# An antibody Fv against prophage integrase IntA

An arginine on one of the target's β-strands lies within reach of both antibody chains, beside a phenylalanine on the neighbouring strand. The target is prophage integrase IntA from Pseudidiomarina, possibly a single domain of it. All structures and binding effects here come from computation rather than measurement.

Target sequence: MPRNTKPLSAREVSEAKPKDKEYNLSDGQGLHLRVKPSGKRVWIFNYFEPFTKRRRNLTLGTFPDLSLALAREKRQQNRELLAQDIDPISHRDEQFETKRAAANNTFKAGRV

Starting Fv: VH: EVQLVESGGGLVQPGGSLRLSCAASEFGLSDFDMSWVRQAPGKGLEWVSVILTSGKTDYADSVKGRFTISRDNSKNTLYLQMNSLRAEDTGVYYCARVEFPLLEYWGQGTLVTVSS VL: DIQMTQSPSSLSASVGDRVTITCQASQDIDYSKNWYQQKPGKAPKLLIFDADDPHTGVPSRFSASGSGTDFTFTISSLQPEDIATYYCHQNYQLPLTFGQGTRLEIK

In silico complex, binder last:
Amino acid sequence: MPRNTKPLSAREVSEAKPKDKEYNLSDGQGLHLRVKPSGKRVWIFNYFEPFTKRRRNLTLGTFPDLSLALAREKRQQNRELLAQDIDPISHRDEQFETKRAAANNTFKAGRV
Amino acid sequence: EVQLVESGGGLVQPGGSLRLSCAASEFGLSDFDMSWVRQAPGKGLEWVSVILTSGKTDYADSVKGRFTISRDNSKNTLYLQMNSLRAEDTGVYYCARVEFPLLEYWGQGTLVTVSS
Amino acid sequence: DIQMTQSPSSLSASVGDRVTITCQASQDIDYSKNWYQQKPGKAPKLLIFDADDPHTGVPSRFSASGSGTDFTFTISSLQPEDIATYYCHQNYQLPLTFGQGTRLEIK
């Protein structure tokens, strides 16, 4: 079976090798390690938006900068948002705008 | 390795009730979204219901209000409670594990016949 | 709800033929499109996901393309074991809907 049915180990993550096509290794509850042909390994959180029910993939970060433990922590934070009917992508966008506004001390029209 | 085994199908009269079970092995049921898909004799596949890892549920319009999806994590078993059954609910019912919202692993199916 | 319309509903072809099945989504679903094979008496089997990506172990004669609303599934050289019903499927949003199916037979 190509897909793992158990939570990932740190060894499985560190030893994941690129193939001719990108593939995913599941850690459960929406968390996947996406291994690209380039060898880039990206943590993805897959979920359905609370109201629109649209399927979304939220990029959490890349391995090794974002460890398995930290990816799991981010998964849990996003699952807590979903439990409150808060869309993780919208939440992240709101936090980005707050940090950007604070850093600039201004809000500029036409900027994301 | 991954196995999904449905049970609880059978013959039931219109207006009756039936509870389907899907026993999962080689993975934790709470770690994946789970779905029911049905197929009337000689017809195509029809998505019926999903339960997300959060516990939230959704249903096809044709069964909404009559069917309830649930799970028991301690028994690693998925359920479909079917009430107010109609002749058009007749078919083979599959449970499937949702992975990257793909219906990747399917059970063998269990037959539900709703007939007078 | 997203409706998936397959064409044709059935077809007959000879071993070695190129077979093409089309699927149209009622709205833009980007790449969130899959193809399943179902042989008589068996559960469906995933062949293609994310519009054009073959699932592990799928023979190279199976391919697919498309994005948005228009999708195509192709068997480059039909084999006897390819007798089945083929379903398009979208996982862009709930409810996860299927096309009506295409029954493929060998002449």

Numbering is sequential along each chain. Antibody residues are marked HC (heavy chain) or LC (light chain), and unmarked residues belong to the target. Each variant is built on, and compared with, the best design so far, called the working design.

## The strand face around Phe48

According to the structural model, HC p.Ser30Ala / LC p.Leu94Phe greatly decreases binding. HC Ser30 in CDR-H1 only grazes Gln29, whereas LC Leu94 in CDR-L3 rests against Phe48 and Lys53 and forms a backbone hydrogen bond with the latter. The variant cannot be placed reliably on the target, so neither substitution can be singled out. The starting Fv remains the working design.

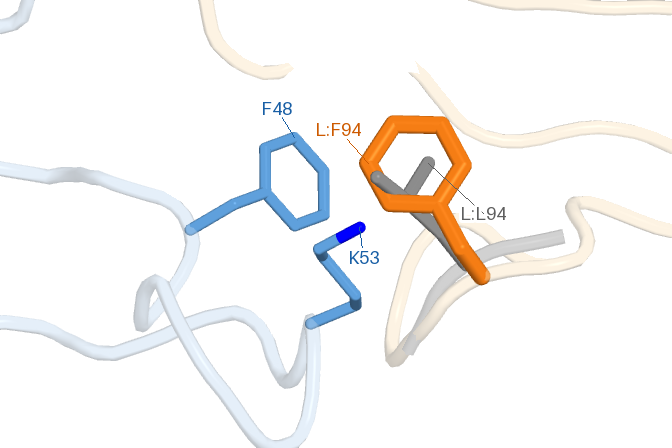
LC p.Leu94Phe beside Phe48 and Lys53, with the old side chain gray, the new one orange and target residues blue. Here and below, any dashes link polar atoms that lie close in one sampled model; a bond that most other predictions lack is treated as absent in the text.

From what the model says, HC p.Phe100Met likely enhances binding. The CDR-H3 phenylalanine lies against Asn24, His32 and Asn46. Methionine keeps the latter two and adds a backbone hydrogen bond to Arg55, which also gains a salt bridge with LC Asp50 while losing its bond to the LC Asn91 backbone. A flexible side chain may fit this polar patch more easily than a rigid ring. The substitution is carried forward.

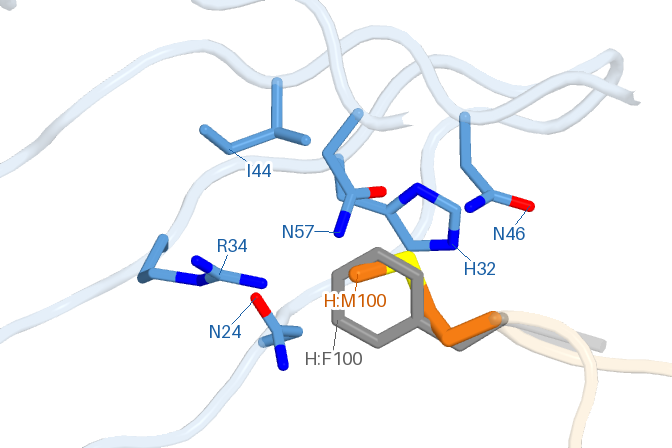
HC p.Phe100Met near Asn24, His32 and Asn46.

Computed for HC p.Glu99Asp / HC p.Pro101Phe: tighter binding. The shorter acid still hydrogen-bonds to His32. Where proline touches Phe48 and Arg55, phenylalanine also reaches Asn46 and Tyr47. Broader coverage of the strand face is a plausible cause, although this pairing cannot establish it. Both substitutions join the working design.

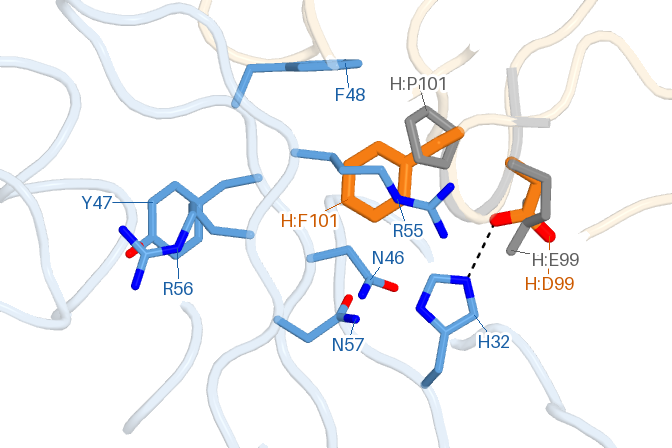
HC p.Glu99Asp / HC p.Pro101Phe with His32, Asn46, Tyr47, Phe48 and Arg55.

## Lys21, Arg54 and the adjoining surface

According to the structural model, LC p.Asp53Lys sharply decreases binding. The CDR-L2 aspartate forms a salt bridge with Lys21, while lysine finds no lasting partner, and some packing at Asn24, Ser26 and Phe48 disappears too. Replacing an attraction with like charges probably explains the loss. LC Asp53 stays.

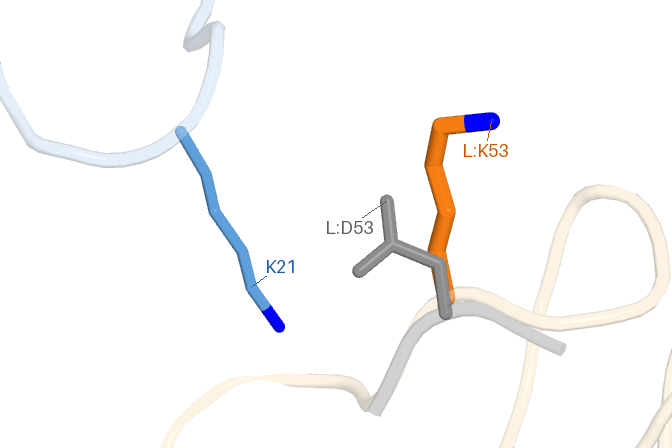
LC p.Asp53Lys and the target's Lys21.

From what the model says, LC p.Tyr92Gly / LC p.Leu94Ile likely diminishes binding a great deal. In CDR-L3, isoleucine reproduces leucine's contacts with Phe48 and Lys53. Glycine keeps the backbone bond to Arg55 but gives up tyrosine's packing and hydrogen bond with Arg54. That makes the missing ring the likelier cause, though it is not tested alone. Neither change is kept.

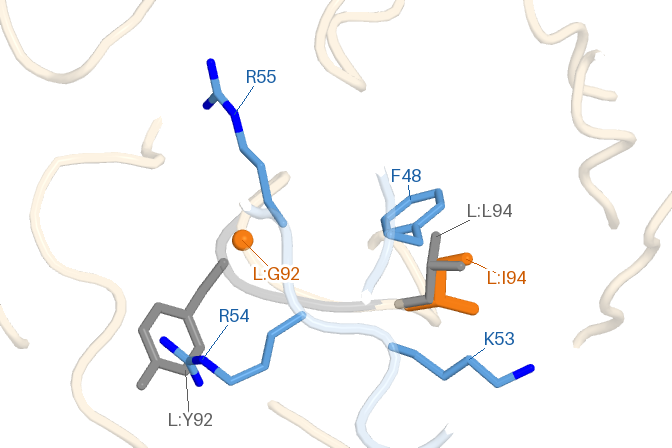
LC p.Tyr92Gly / LC p.Leu94Ile with Phe48, Lys53, Arg54 and Arg55.

Computed for HC p.Gly28Thr / HC p.Phe101Leu: much weaker binding. In the working design, HC Gly28 in CDR-H1 pairs backbone to backbone with Asn4, and HC Phe101 covers the strand face. The variant yields no dependable complex. Threonine may restrict the loop, or leucine may cover too little, and both are dropped.

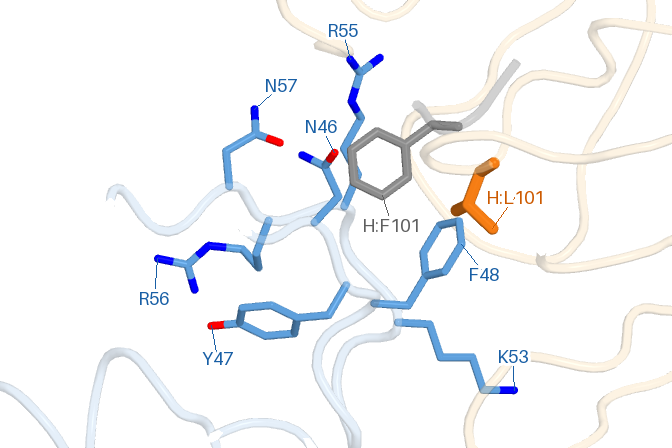
HC p.Phe101Leu, laid onto the earlier design's pose, near Asn46, Tyr47, Phe48 and Arg55.

## The Arg79 helix

According to the structural model, HC p.Ser54Val / LC p.His55Glu increases binding. In CDR-H2, serine hardly meets Arg79, but valine settles against it, plausibly using the arginine's aliphatic stretch. Nearby, HC Lys56 moves its hydrogen bond from the backbone of Leu82 to that of Ala83. In CDR-L2, glutamate touches Met1, where histidine has no steady contact. The credit cannot be divided, and both changes are carried forward.

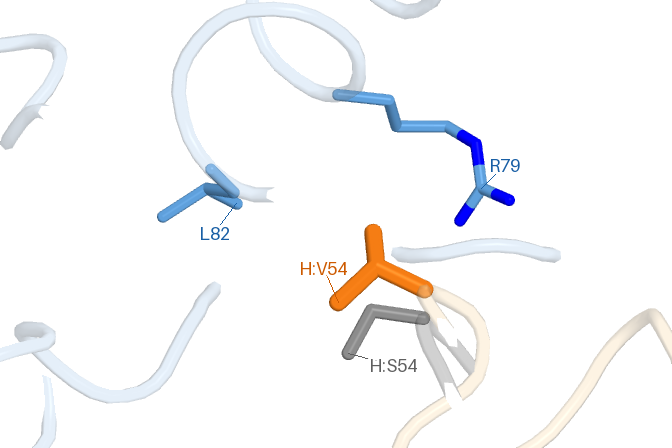
HC p.Ser54Val beside Arg79 and Leu82.

From what the model says, HC p.Thr53Tyr / LC p.Asp50Asn likely diminishes binding severely. HC Thr53 touches Gln29 and hydrogen-bonds to Arg79 through both backbone and side chain, while LC Asp50 pairs with the charge of Arg55. No trustworthy placement emerges for the variant. Crowding at the helix and loss of the salt bridge are both possible, and the working design stands.

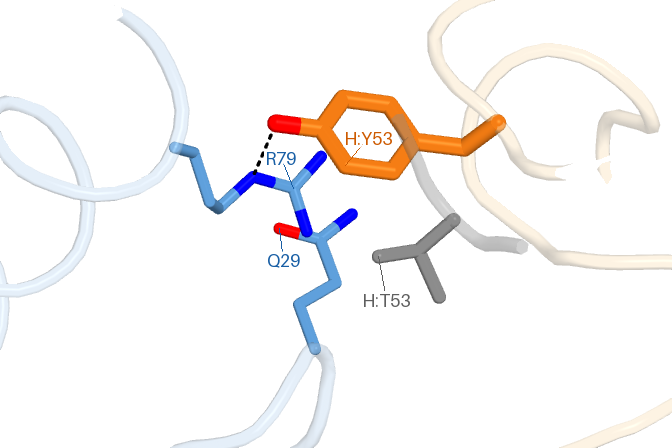
HC p.Thr53Tyr with Gln29 and Arg79.

## His32, Phe48 and Arg55

Computed for HC p.Asp99Leu / LC p.Leu94Val: far weaker binding. Leucine cannot supply aspartate's hydrogen bond to His32, and valine offers a shorter side chain toward Phe48 and Lys53. The modelled complex is too uncertain to show which matters, and neither is retained.

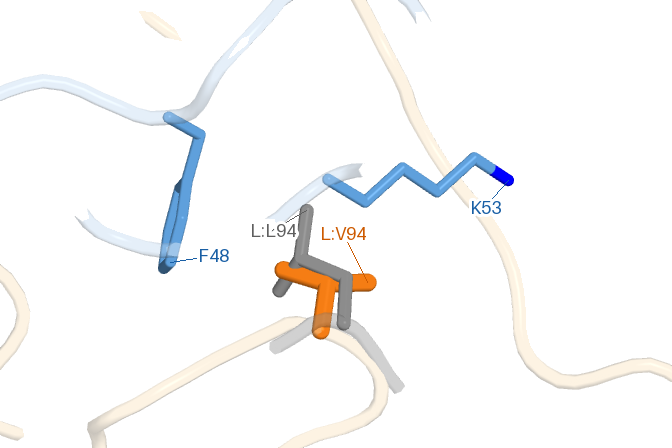
LC p.Leu94Val near Phe48 and Lys53.

According to the structural model, HC p.Asp99Glu leaves binding essentially unaffected. Glutamate keeps the hydrogen bond to His32 and adds another to Ser26. Either acid seems to serve, which suggests that HC Phe101 drove the earlier paired gain. The working design keeps aspartate.

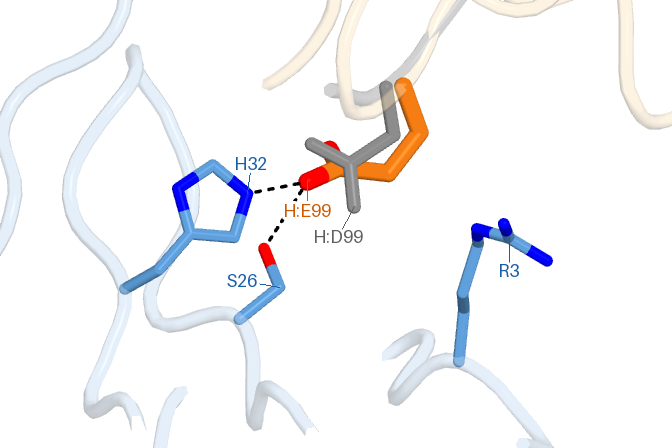
HC p.Asp99Glu with Arg3, Ser26 and His32.

From what the model says, HC p.Phe101Asp likely diminishes binding by a wide margin. Aspartate gains a salt bridge with Arg55 and a hydrogen bond to Asn46, but loses the ring's packing against Asn46 and Tyr47. The LC Ser32 contact with Arg55 also goes. Even beside an arginine, a broad nonpolar surface appears to be worth more here than an opposite charge, so phenylalanine stays.

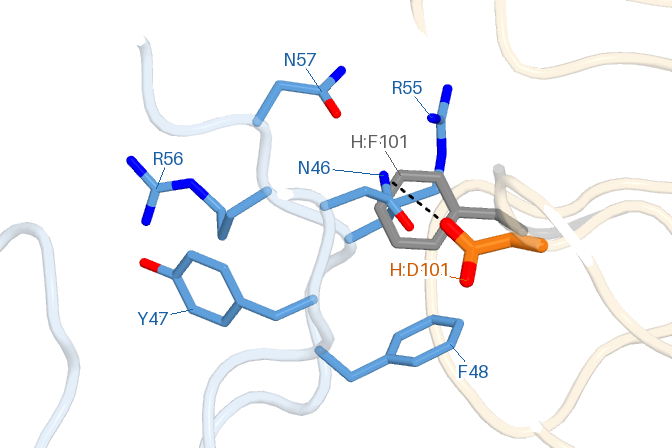
HC p.Phe101Asp among Asn46, Tyr47, Phe48 and Arg55.

Computed for HC p.Phe101Val / LC p.Leu94Phe: weaker binding. Valine reaches only Arg55, giving up Asn46, Tyr47 and Phe48. LC Phe94 keeps Phe48 and the backbone bond to Lys53, but no longer lies against that lysine. Either loss could contribute, and the pair is set aside.

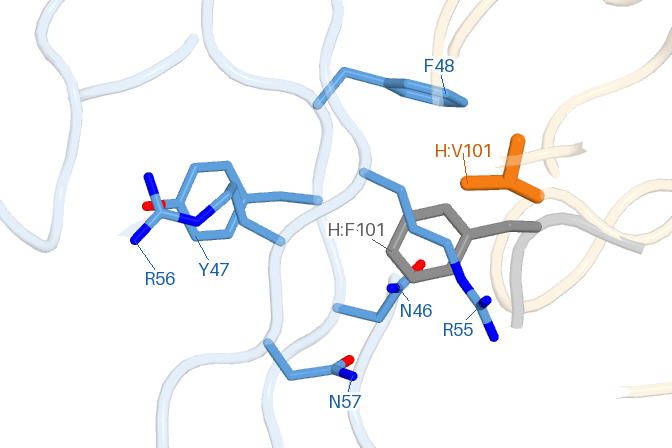
HC p.Phe101Val with Asn46, Tyr47, Phe48 and Arg55.

## The helix, the N-terminal tail and nearby strands

According to the structural model, HC p.Val54Ile / HC p.Asp58Gly leaves binding about the same. Isoleucine extends from Arg79 to Leu82, while glycine removes what is by now a marginal contact with Lys53. The two effects may be small or may cancel. The working design is unchanged.

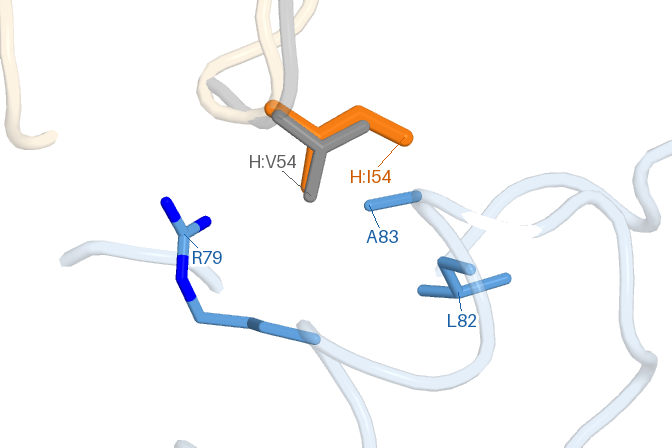
HC p.Val54Ile beside Arg79, Leu82 and Ala83.

From what the model says, HC p.Tyr105Phe / LC p.Asp53Glu likely has no appreciable effect on binding. At the end of CDR-H3, tyrosine's hydrogen bond to the Pro2 backbone gives way to phenylalanine resting on Arg3. Glutamate preserves the Lys21 salt bridge, consistent with charge mattering more than length there. Neither is adopted.

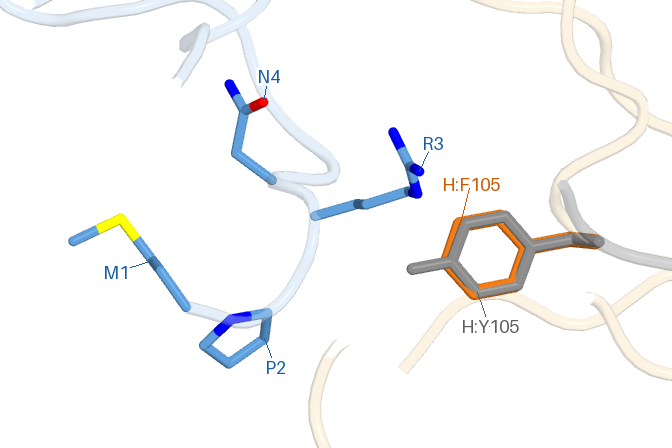
HC p.Tyr105Phe near Met1, Pro2, Arg3 and Asn4.

Computed for HC p.Thr53Ser / HC p.Glu104Asp: tighter binding. Serine keeps threonine's hydrogen bonds to Arg79 but drops its Gln29 contact. In CDR-H3, glutamate only brushes Met1, whereas aspartate lies against Arg3. HC Val2 also gains contact with Thr5, and HC Phe32 with Gly28. The shorter side chains may let the heavy chain seat more closely, and both are carried forward.

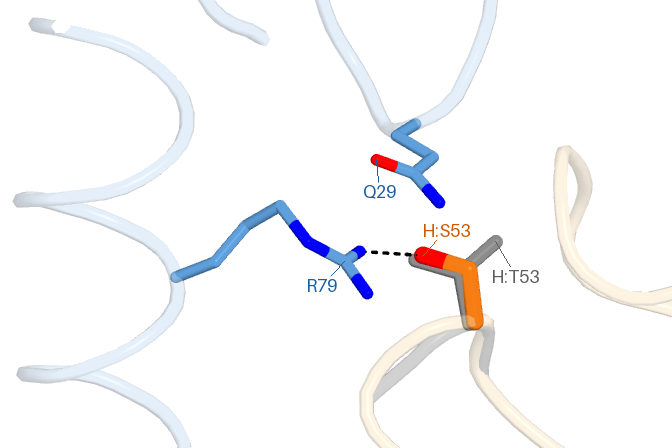
HC p.Thr53Ser with Gln29 and Arg79.

According to the structural model, HC p.Asp99Phe / LC p.Asp50Tyr strongly decreases binding. Phenylalanine touches Arg3, Ser26 and His32, but forfeits the hydrogen bond that aspartate now makes to Ser26. Tyrosine contacts Arg55 without a salt bridge. Hydrogen bonds from HC Arg97 and HC Tyr105 to the tail's backbone also vanish. Added packing apparently cannot replace these polar interactions, and the pair is not kept.

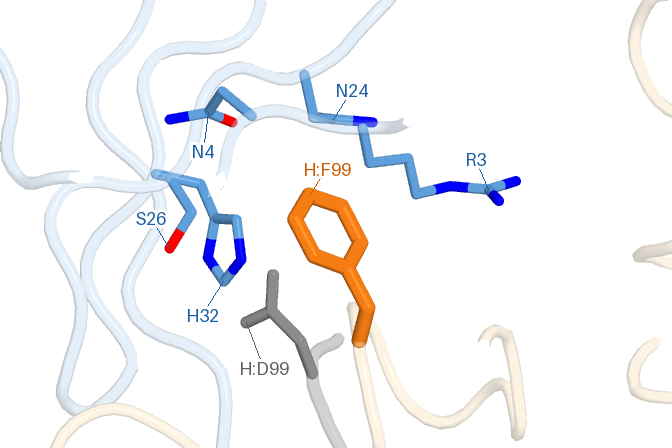
HC p.Asp99Phe among Arg3, Ser26 and His32.

## The whole interface

The best design overall carries HC p.Thr53Ser / p.Ser54Val / p.Glu99Asp / p.Phe100Met / p.Pro101Phe / p.Glu104Asp and LC p.His55Glu. It is predicted to bind far better than the starting Fv, with a confidently modelled interface.

Final Fv: VH: EVQLVESGGGLVQPGGSLRLSCAASEFGLSDFDMSWVRQAPGKGLEWVSVILSVGKTDYADSVKGRFTISRDNSKNTLYLQMNSLRAEDTGVYYCARVDMFLLDYWGQGTLVTVSS VL: DIQMTQSPSSLSASVGDRVTITCQASQDIDYSKNWYQQKPGKAPKLLIFDADDPETGVPSRFSASGSGTDFTFTISSLQPEDIATYYCHQNYQLPLTFGQGTRLEIK

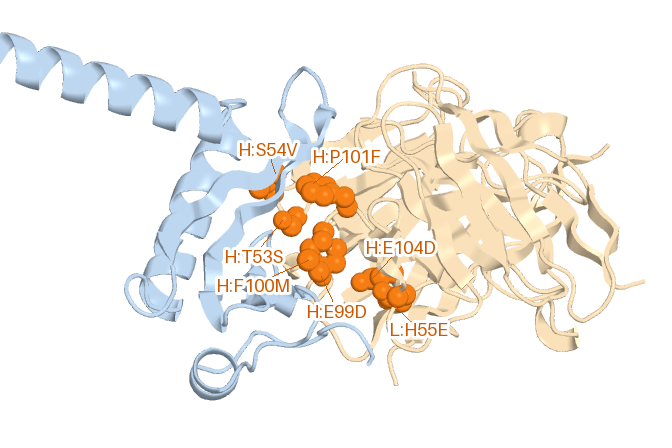
The final complex, with the target pale blue, the binder pale orange and side chains that differ from the start as orange spheres.

The predictions favor a nonpolar centre on the strand face: an aromatic ring at HC 101 spanning Asn46, Tyr47, Phe48 and Arg55, with flexible methionine at HC 100. They also support keeping LC Tyr92 against Arg54 and LC Leu94 against Phe48 and Lys53, although those positions change only in pairs.

Around that centre, they favor acids at HC 99 for Ser26 and His32, LC 50 for Arg55, and LC 53 for Lys21. The final model also places HC Asp104 and LC Glu55 against Arg3. At the Arg79 helix, a small hydroxyl side chain at HC 53 and a branched aliphatic one at HC 54 fare best.

The clearest things to avoid, each tested alone, are a positive charge facing Lys21 and an acid replacing the HC 101 ring. Paired variants also argue against hydrophobic residues at HC 99, bulk at HC 53, smaller aliphatic side chains at HC 101 and loss of the charge at LC 50.